# Fitting a nanobody to a DUF2200 protein

A phenylalanine on a helix, with aliphatic side chains and several aspartates sharing the same surface, marked the site on the target, a DUF2200 domain-containing protein from Lactobacillales. The binder was a nanobody of 117 residues. All structures and binding effects described here were computed rather than measured.

Target sequence: MKEEVDEIICWLTGYSQTELEYQLQKQVTFEQFFAEAPVPNPSRSLITGVVCGVRVEDIEDNLMKEIRYLDKMIDELAKGKKMEKILRS

Starting nanobody: QVQLQESGGGLVQAGGSLRLSCKASGILFILNDMTWYRQAPGKERELVALIDLLRKIKTVDSVKGRFTISRDNVQNTVYLEMNNLKPEDTAVYYCNARFTYFGKDYWGQGTQVTVSS

The predicted pose of the binder on its target:
Amino acid sequence: MKEEVDEIICWLTGYSQTELEYQLQKQVTFEQFFAEAPVPNPSRSLITGVVCGVRVEDIEDNLMKEIRYLDKMIDELAKGKKMEKILRS
Amino acid sequence: QVQLQESGGGLVQAGGSLRLSCKASGILFILNDMTWYRQAPGKERELVALIDLLRKIKTVDSVKGRFTISRDNVQNTVYLEMNNLKPEDTAVYYCNARFTYFGKDYWGQGTQVTVSS
């Protein structure tokens, strides 16, 4: 479960496991967390659908969109979606 | 600076309803487990309901079916919908955020809920 959450975050941001743990230990804001992402995954634009009443592909604010990508992927994990379907290719 | 601010408490008659809110700032909210605790006078603080980062819910038996926890990860807010309130629900209700990666807890200041008969 934690391992799968880590995998989602690393896929989305390009952080290595060590870089992820470092960023999380610093207790950075979401703004800093996504701004320092080394290789944002271009396939994240394939993430569509609704989470918390908001359609992800319709969000214009870049930071809010990144937060909602992560939120959508965690929601899919919680609903039992297989990792190969969550991590778009 | 981490801040958790509870709101929505107050005085209500038995059988009534309240909705508590806890707005968080200064944390990676999505990566925190969120819990409501309560503490009645002279009693130990007790867990009421928990919603983890995967949206799995735990609710204590004494409030099951009456209280519902939920979260909004964009608004950084956790809610407690309290229905069919009883005098024994009278307590200060505290919001807690537990950062799953390092086991660090953050606490709000609490909001008073008073249920009169």
């Amino acid at each position: 479960m934690k391992e799968e959450v880590d995998e989602i975050i690393c896929w989305l941001t390009g952080y290595s496991q060590t870089e992820l743990e470092y960023q999380l230990q610093k207790q950075v804001t979401f703004e800093q967390f996504f701004a320092e992402a080394p290789v944002p995954n271009p396939s994240r634009s394939l993430i569509t659908g609704v989470v918390c009443g908001v359609r992800v592909e319709d969000i214009e604010d870049n930071l809010m969109k990144e937060i909602r990508y992560l939120d959508k992927m965690i929601d899919e994990l919680a609903k039992g979606k297989k990792m190969e379907k969550i991590l778009r290719s | 600076q981490v801040q958790l601010q509870e709101s929505g408490g107050g005085l209500v008659q038995a059988g009534g309803s309240l909705r508590l809110s806890c707005k968080a700032s200064g944390i990676l909210f999505i990566l925190n487990d969120m819990t409501w605790y309560r503490q009645a006078p002279g009693k130990e603080r007790e867990l009421v309901a928990l919603i983890d980062l995967l949206r799995k819910i735990k609710t204590v038996d004494s409030v099951k079916g009456r209280f519902t926890i939920s979260r909004d990860n964009v608004q950084n807010t956790v809610y407690l919908e309290m229905n069919n309130l009883k005098p024994e629900d009278t307590a200060v209700y505290y919001c807690n955020a537990r950062f799953t990666y390092f086991g660090k807890d953050y606490w709000g200041q609490g909001t008073q809920v008073t249920v009169s008969s």

Numbering runs sequentially along each chain and follows no antibody scheme. Every substitution was made in the binder, and each mutant was built from and compared with the working design, the best obtained up to that point.

1. The predicted verdict on Leu31→Ile was reduced binding. Leu31, in CDR1, had rested against target Ile9, whereas the mutant could not be placed reliably. The two side chains are isomers, so shape was a likelier cause than hydrophobicity.

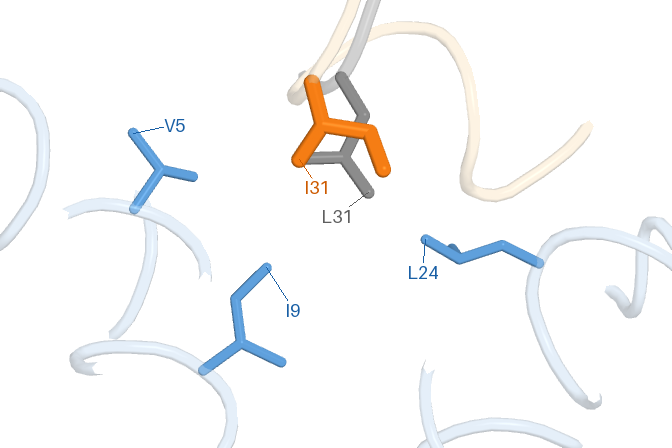
Leu31→Ile near target Val5, Ile9 and Leu24, with the old side chain gray, the new one orange and target residues blue. The close-ups each come from a single predicted structure, whose polar contacts are dashed; the discussion ignores those that don't recur across predictions.

2. Predicted binding by the Leu28→Trp + Ile30→Gly + Leu31→Phe mutant far surpassed that of the starting nanobody, and it became the working design. Leu28 had touched target Phe30; in a shifted pose, Trp28 also reached target Phe34, Ile67, Leu70 and Asp71, hydrogen-bonding to the last. Gly30 gave up the isoleucine's packing on target Phe30 and Leu70, while Phe31 met target Val5, Leu70 and Ile74. Broader aromatic packing probably outweighed the lost polar links from binder Arg55 and Asn73 to target Asp71, although no single substitution could be credited.

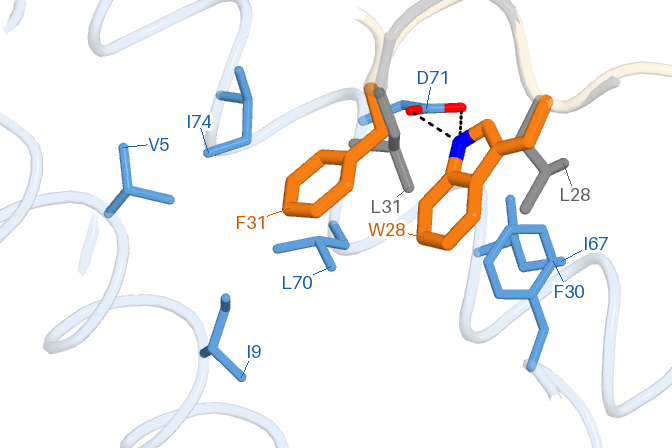
Leu28→Trp and Leu31→Phe, with the old binder overlaid on the new pose, among target Val5, Ile9, Phe30, Ile67, Leu70, Asp71 and Ile74.

3. The binder bearing Arg55→His + Phe99→Pro + Phe102→Leu was predicted to stick far worse than the working design. Arg55 had formed a salt bridge with target Asp75, and both CDR3 phenylalanines had lain against target Phe30, with Phe102 also reaching Phe33. No dependable pose emerged to show which loss mattered.

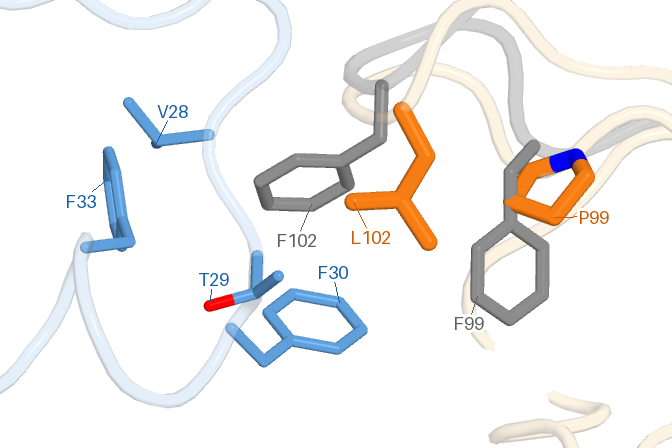
Phe102→Leu and Phe99→Pro beside target Val28, Thr29, Phe30 and Phe33.

4. Carrying Phe31→Val + Tyr101→Pro, the modelled complex appeared far less stable, and its geometry was uncertain. Tyr101 in CDR3 had covered target Val5, Asp6, Ile9 and Leu24 and hydrogen-bonded to Asp6. Proline can supply neither that reach nor that bond, and valine removed a second ring from the interface.

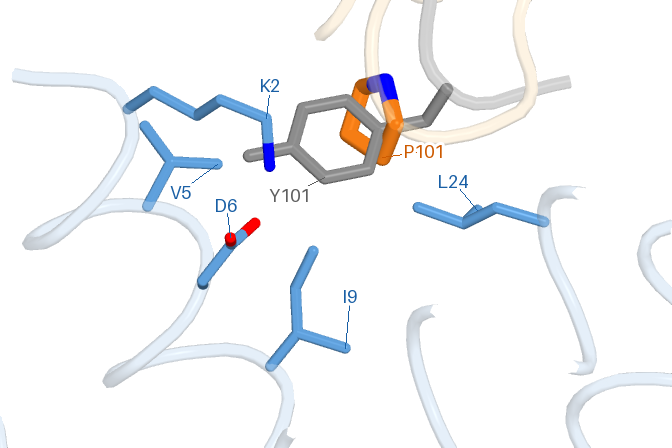
Tyr101→Pro with target Lys2, Val5, Asp6, Ile9 and Leu24.

5. For Phe31→Tyr, the computed verdict was weaker binding. Tyrosine kept target Leu70 and Ile74 and added a backbone hydrogen bond with Asp71, but lost Val5. Binder Trp28 also left target Phe30, Phe34 and Ile67, with binder Phe29 partly taking its place. Accommodating the hydroxyl apparently disturbed the neighbouring packing.

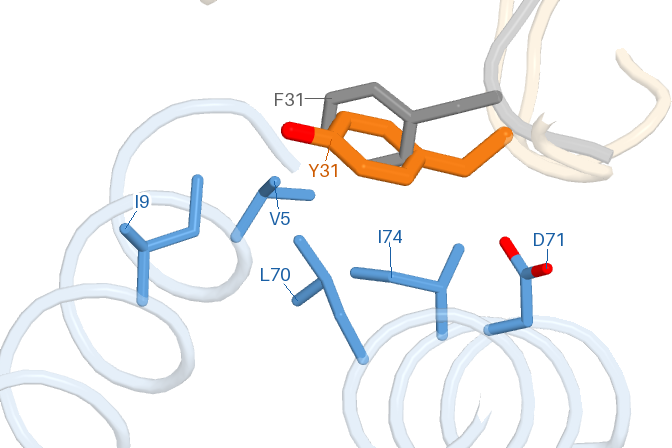
Phe31→Tyr among target Val5, Ile9, Leu70, Asp71 and Ile74.

6. Expected binding by the Lys56→Arg + Phe102→Gln mutant trailed far behind that of the working design, and no convincing pose was found. Lys56 had only grazed target Met1, whereas Phe102 had engaged target Phe30 and Phe33. A polar amide facing those rings was the likelier fault, though it was not tested alone.

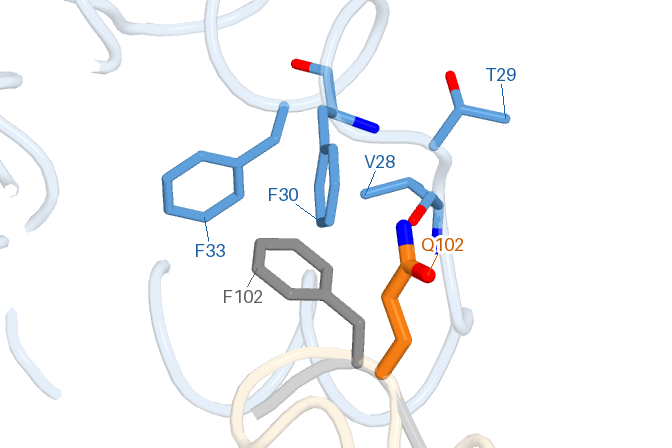
Phe102→Gln, overlaid on the earlier design's pose, near target Val28, Thr29, Phe30 and Phe33.

7. The binder bearing Phe99→Gly was predicted to hold the target far better, and it became the working design. Phe99 had leaned on target Phe30, while glycine made no lasting contact, so direct contacts did not explain the gain. Removing the ring may have let CDR3 settle more comfortably.

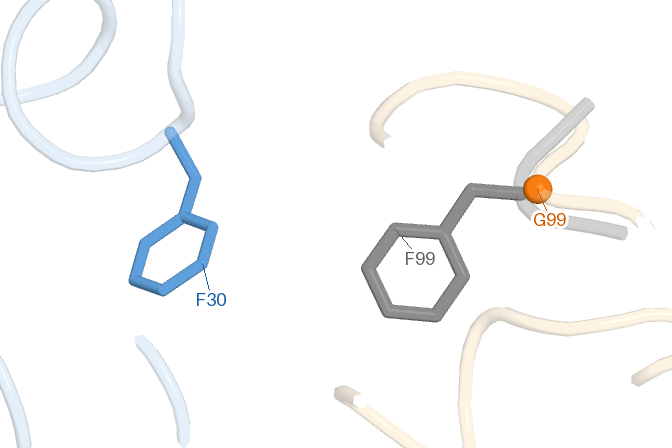
Phe99→Gly beside target Phe30.

8. With Gly30→Pro + Phe102→Val, the computed complex looked far less stable and had no well-defined arrangement. Gly30 had brushed target Asp71, and Phe102 had spanned target Leu24, Thr29, Phe30 and Phe33. Valine may have been too short for that patch, or proline may have strained CDR1.

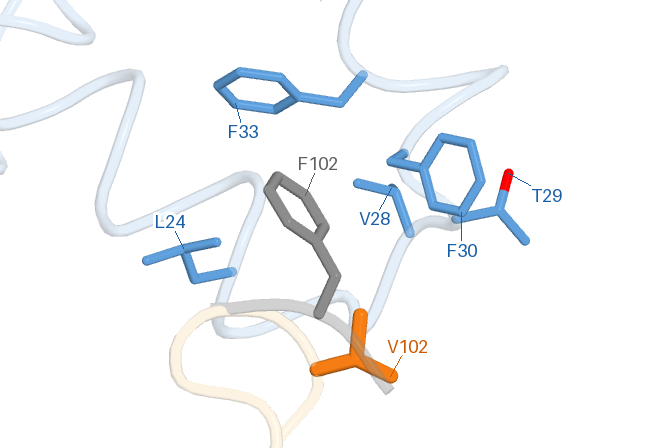
Phe102→Val, overlaid on the earlier design's pose, with target Leu24, Val28, Thr29, Phe30 and Phe33.

9. The predicted verdict on Phe102→Trp + Asp105→Glu was improved binding, and both substitutions were carried forward. Trp102 retained the phenylalanine's partners and added target Leu70, although binder Phe31 lost touch with target Ile9. Neither acid at position 105 made a persistent contact. The larger ring was therefore the more plausible contributor, but its effect was not isolated.

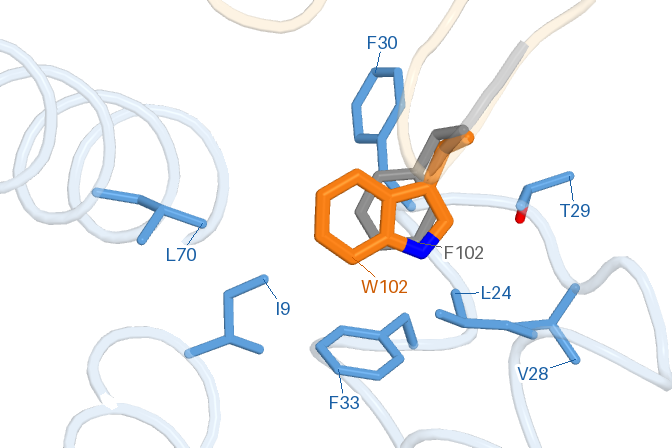
Phe102→Trp among target Ile9, Leu24, Val28, Thr29, Phe30, Phe33 and Leu70.

10. Modelled binding by the Gly30→Ser + Tyr101→Thr mutant fell far short of the working design's. Ser30 merely skimmed target Cys52, Asp71 and Ile74. Thr101 kept target Leu24 but lost Val5, Ile9 and Asp6, including the hydrogen bond, suggesting that a hydroxyl on so short a side chain could not stand in for tyrosine.

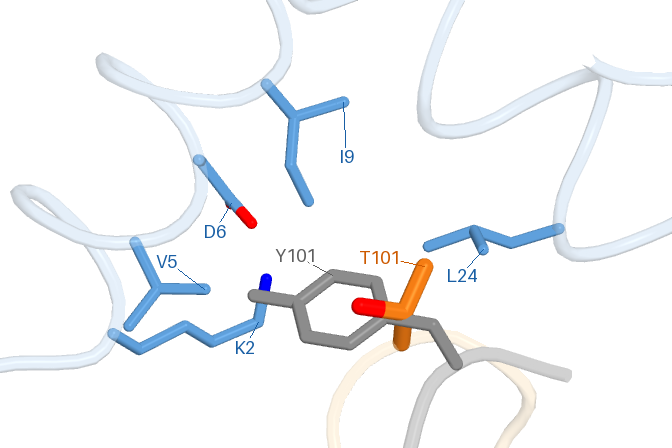
Tyr101→Thr with target Lys2, Val5, Asp6, Ile9 and Leu24.

11. The binder bearing Leu53→Tyr + Leu54→Tyr in CDR2 was expected to stick far less well. Tyr53 kept target Ile74 and gained Val5, and Tyr54 kept target Leu77 and Ala78. However, binder positions 54 and 31 both lost target Val5, so the bulkier rings may have displaced better-fitting contacts.

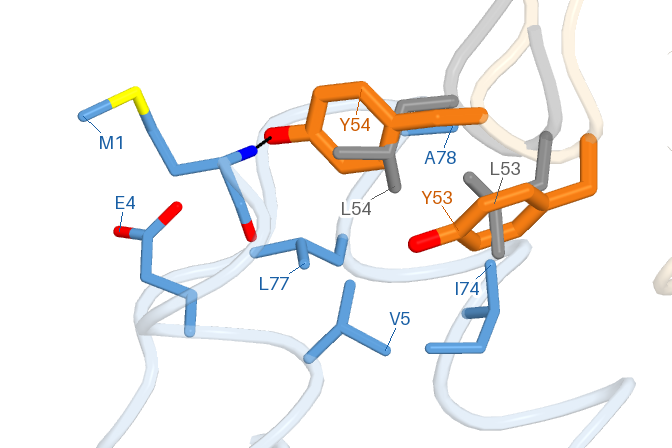
Leu53→Tyr and Leu54→Tyr near target Met1, Glu4, Val5, Ile74, Leu77 and Ala78.

12. Carrying Leu54→Ile, the modelled complex appeared about as stable as that of the working design, which was retained. Isoleucine held target Leu77 and Ala78 and exchanged Val5 for Met1. This nonpolar patch seemed to accept either branching pattern.

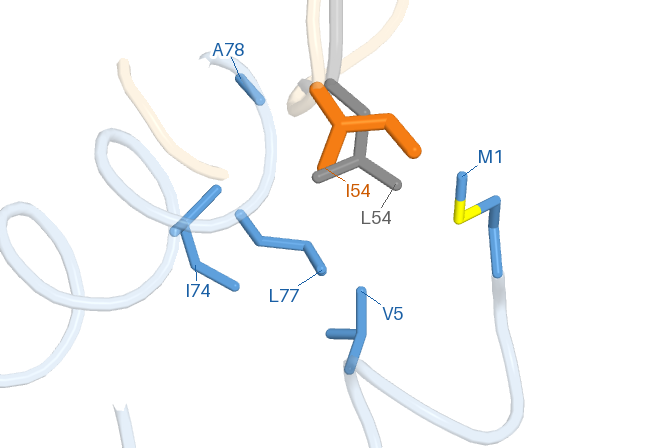
Leu54→Ile near target Met1, Val5, Ile74, Leu77 and Ala78.

13. The computed verdict on Phe31→Lys was greatly reduced binding, with no trustworthy placement on the target. Phe31 had sat among target Val5, Leu70 and Ile74. A lysine there would presumably have to shed water from its charge, for which those nonpolar side chains offer no compensation.

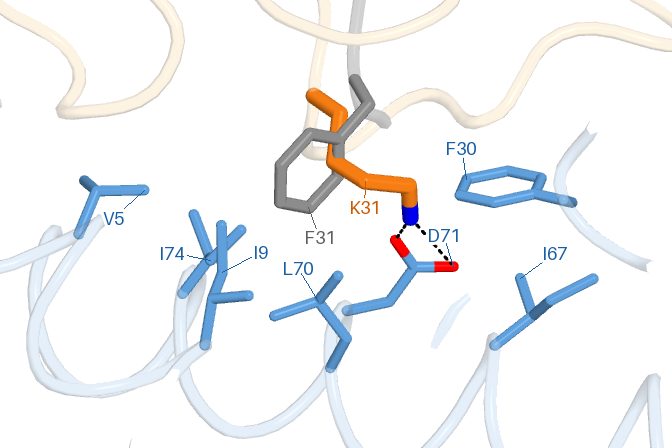
Phe31→Lys among target Val5, Ile9, Phe30, Ile67, Leu70, Asp71 and Ile74.

14. Predicted binding by the Leu54→Asn mutant lagged far behind that of the working design. Leucine's contacts with target Val5, Leu77 and Ala78 disappeared, the pose moved, and binder Leu53 left target Ile74. Asparagine is not much smaller than leucine, which pointed to polarity as the problem.

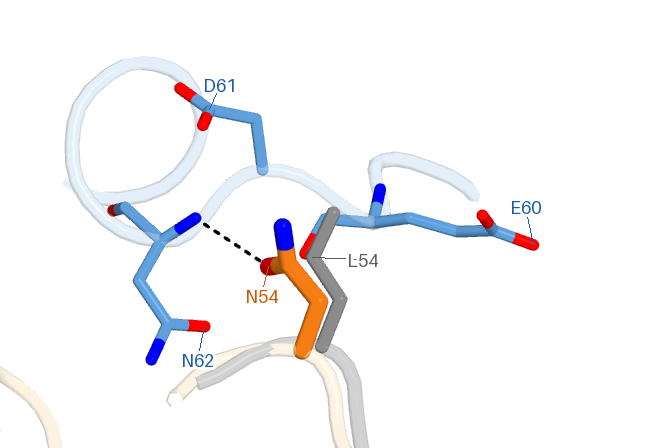
Leu54→Asn, with the old binder overlaid on the new pose, and target Glu60, Asp61 and Asn62.

15. The binder bearing Trp28→Phe + Leu53→Ile was predicted to grip far more weakly. Phe28 preserved much of the tryptophan's packing but lost target Phe34 and, lacking a ring NH, the hydrogen bond to Asp71. Ile53 only grazed target Val5 and Ile74, where leucine had rested firmly on Ile74. Either substitution could have contributed.

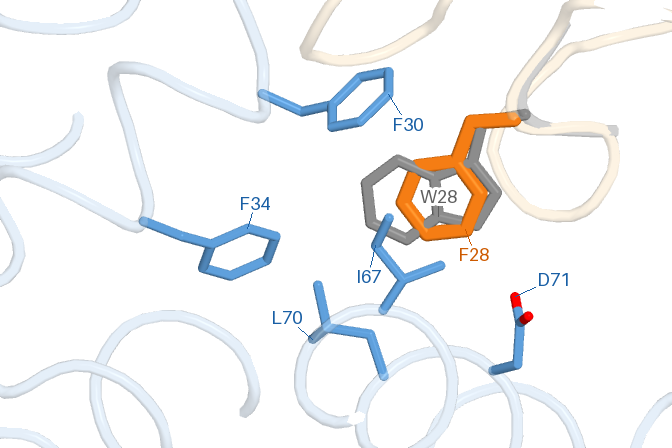
Trp28→Phe with target Phe30, Phe34, Ile67, Leu70 and Asp71.

16. With Gly30→Asp + Leu54→Phe + Tyr101→Phe, the computed complex appeared far less stable, and its pose was unresolved. The substitutions put an acid where glycine had approached target Asp71, enlarged the side chain facing target Leu77 and Ala78, and removed the hydroxyl suited to target Asp6. Their effects could not be separated.

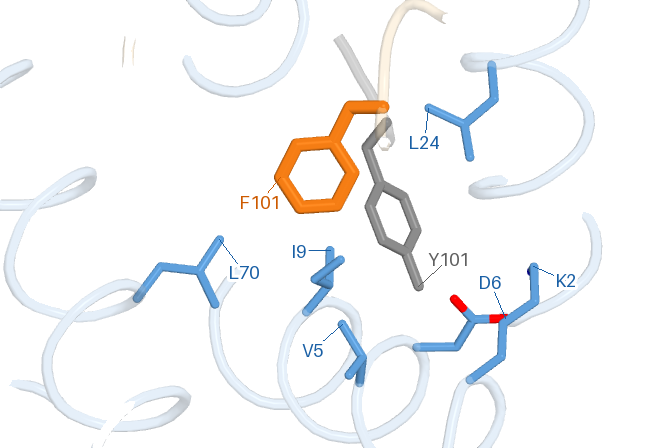
Tyr101→Phe, overlaid on the earlier design's pose, near target Lys2, Val5, Asp6, Ile9, Leu24 and Leu70.

17. For Leu54→Tyr alone, the predicted verdict was reduced binding. Leucine's packing against target Val5, Leu77 and Ala78 gave way to glancing contact with Met1 and Ala78, and binder Leu53 lost target Ile74. The ring seemed too bulky to seat properly.

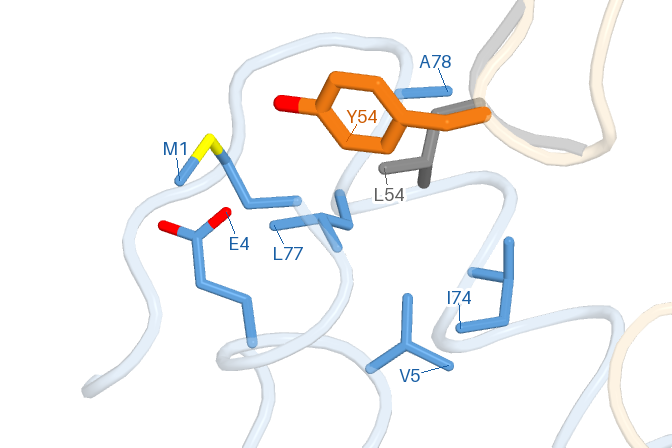
Leu54→Tyr near target Met1, Glu4, Val5, Ile74, Leu77 and Ala78.

18. Modelled binding by the Trp28→Tyr + Phe31→Ile mutant trailed that of the working design by a wide margin. Tyr28 hydrogen-bonded to target Asp71 and the Ile67 backbone but missed Phe34, while Ile31 lost target Val5 and scarcely reached Leu70 and Ile74. The extra hydrogen bond apparently could not repay the lost packing.

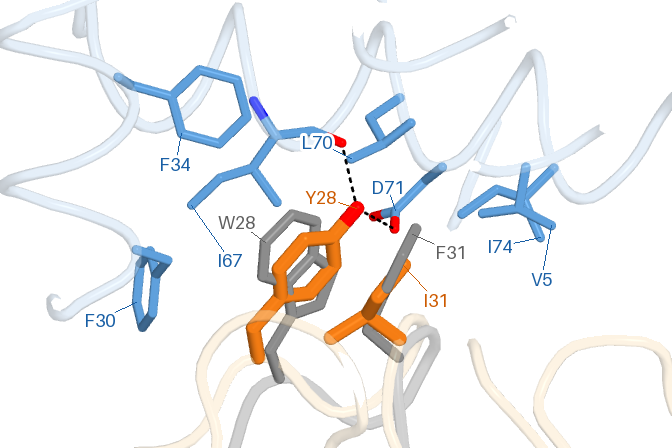
Trp28→Tyr and Phe31→Ile among target Val5, Phe30, Phe34, Ile67, Leu70, Asp71 and Ile74.

The best design overall was mutant 9, which differed from the start by Leu28→Trp + Ile30→Gly + Leu31→Phe + Phe99→Gly + Phe102→Trp + Asp105→Glu. It was predicted to bind far better than the starting nanobody, through a confidently modelled interface.

Final nanobody: QVQLQESGGGLVQAGGSLRLSCKASGIWFGFNDMTWYRQAPGKERELVALIDLLRKIKTVDSVKGRFTISRDNVQNTVYLEMNNLKPEDTAVYYCNARGTYWGKEYWGQGTQVTVSS

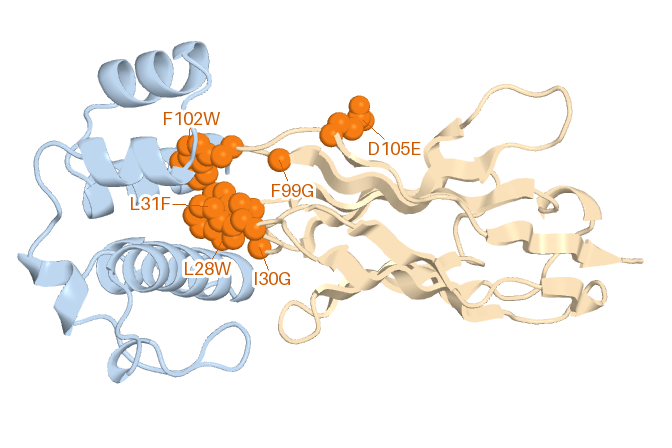
The whole final complex, with the target pale blue, the binder pale orange and side chains that differ from the start as orange spheres.

Against this target, the predictions favored aromatic side chains in CDR1 and CDR3 covering a largely hydrophobic, helical surface. Binder Trp28 spanned target Phe30, Phe34, Ile67 and Leu70 while hydrogen-bonding to Asp71. Binder Tyr101 likewise combined packing on target Val5, Ile9 and Leu24 with a bond to Asp6. Position 31 preferred a plain phenyl ring against target Val5, Leu70 and Ile74, and position 102 suited a large aromatic beside target Phe30 and Phe33.

In CDR2, the predictions favored leucine or isoleucine at position 54, facing target Leu77 and Ala78. The interface was completed by binder Leu53 on target Ile74, binder Arg55 paired with target Asp75, and the binder's framework Val74 on target Cys52 and Gly53. Glycine was preferred to phenylalanine at binder position 99, whereas glycine at position 30 was never tested alone. The predictions argued against charge or added polarity at positions 31 and 54, and against a bulky ring at 54. They also disfavored smaller replacements for the final rings at 28, 101 and 102, although that evidence came only from combined substitutions.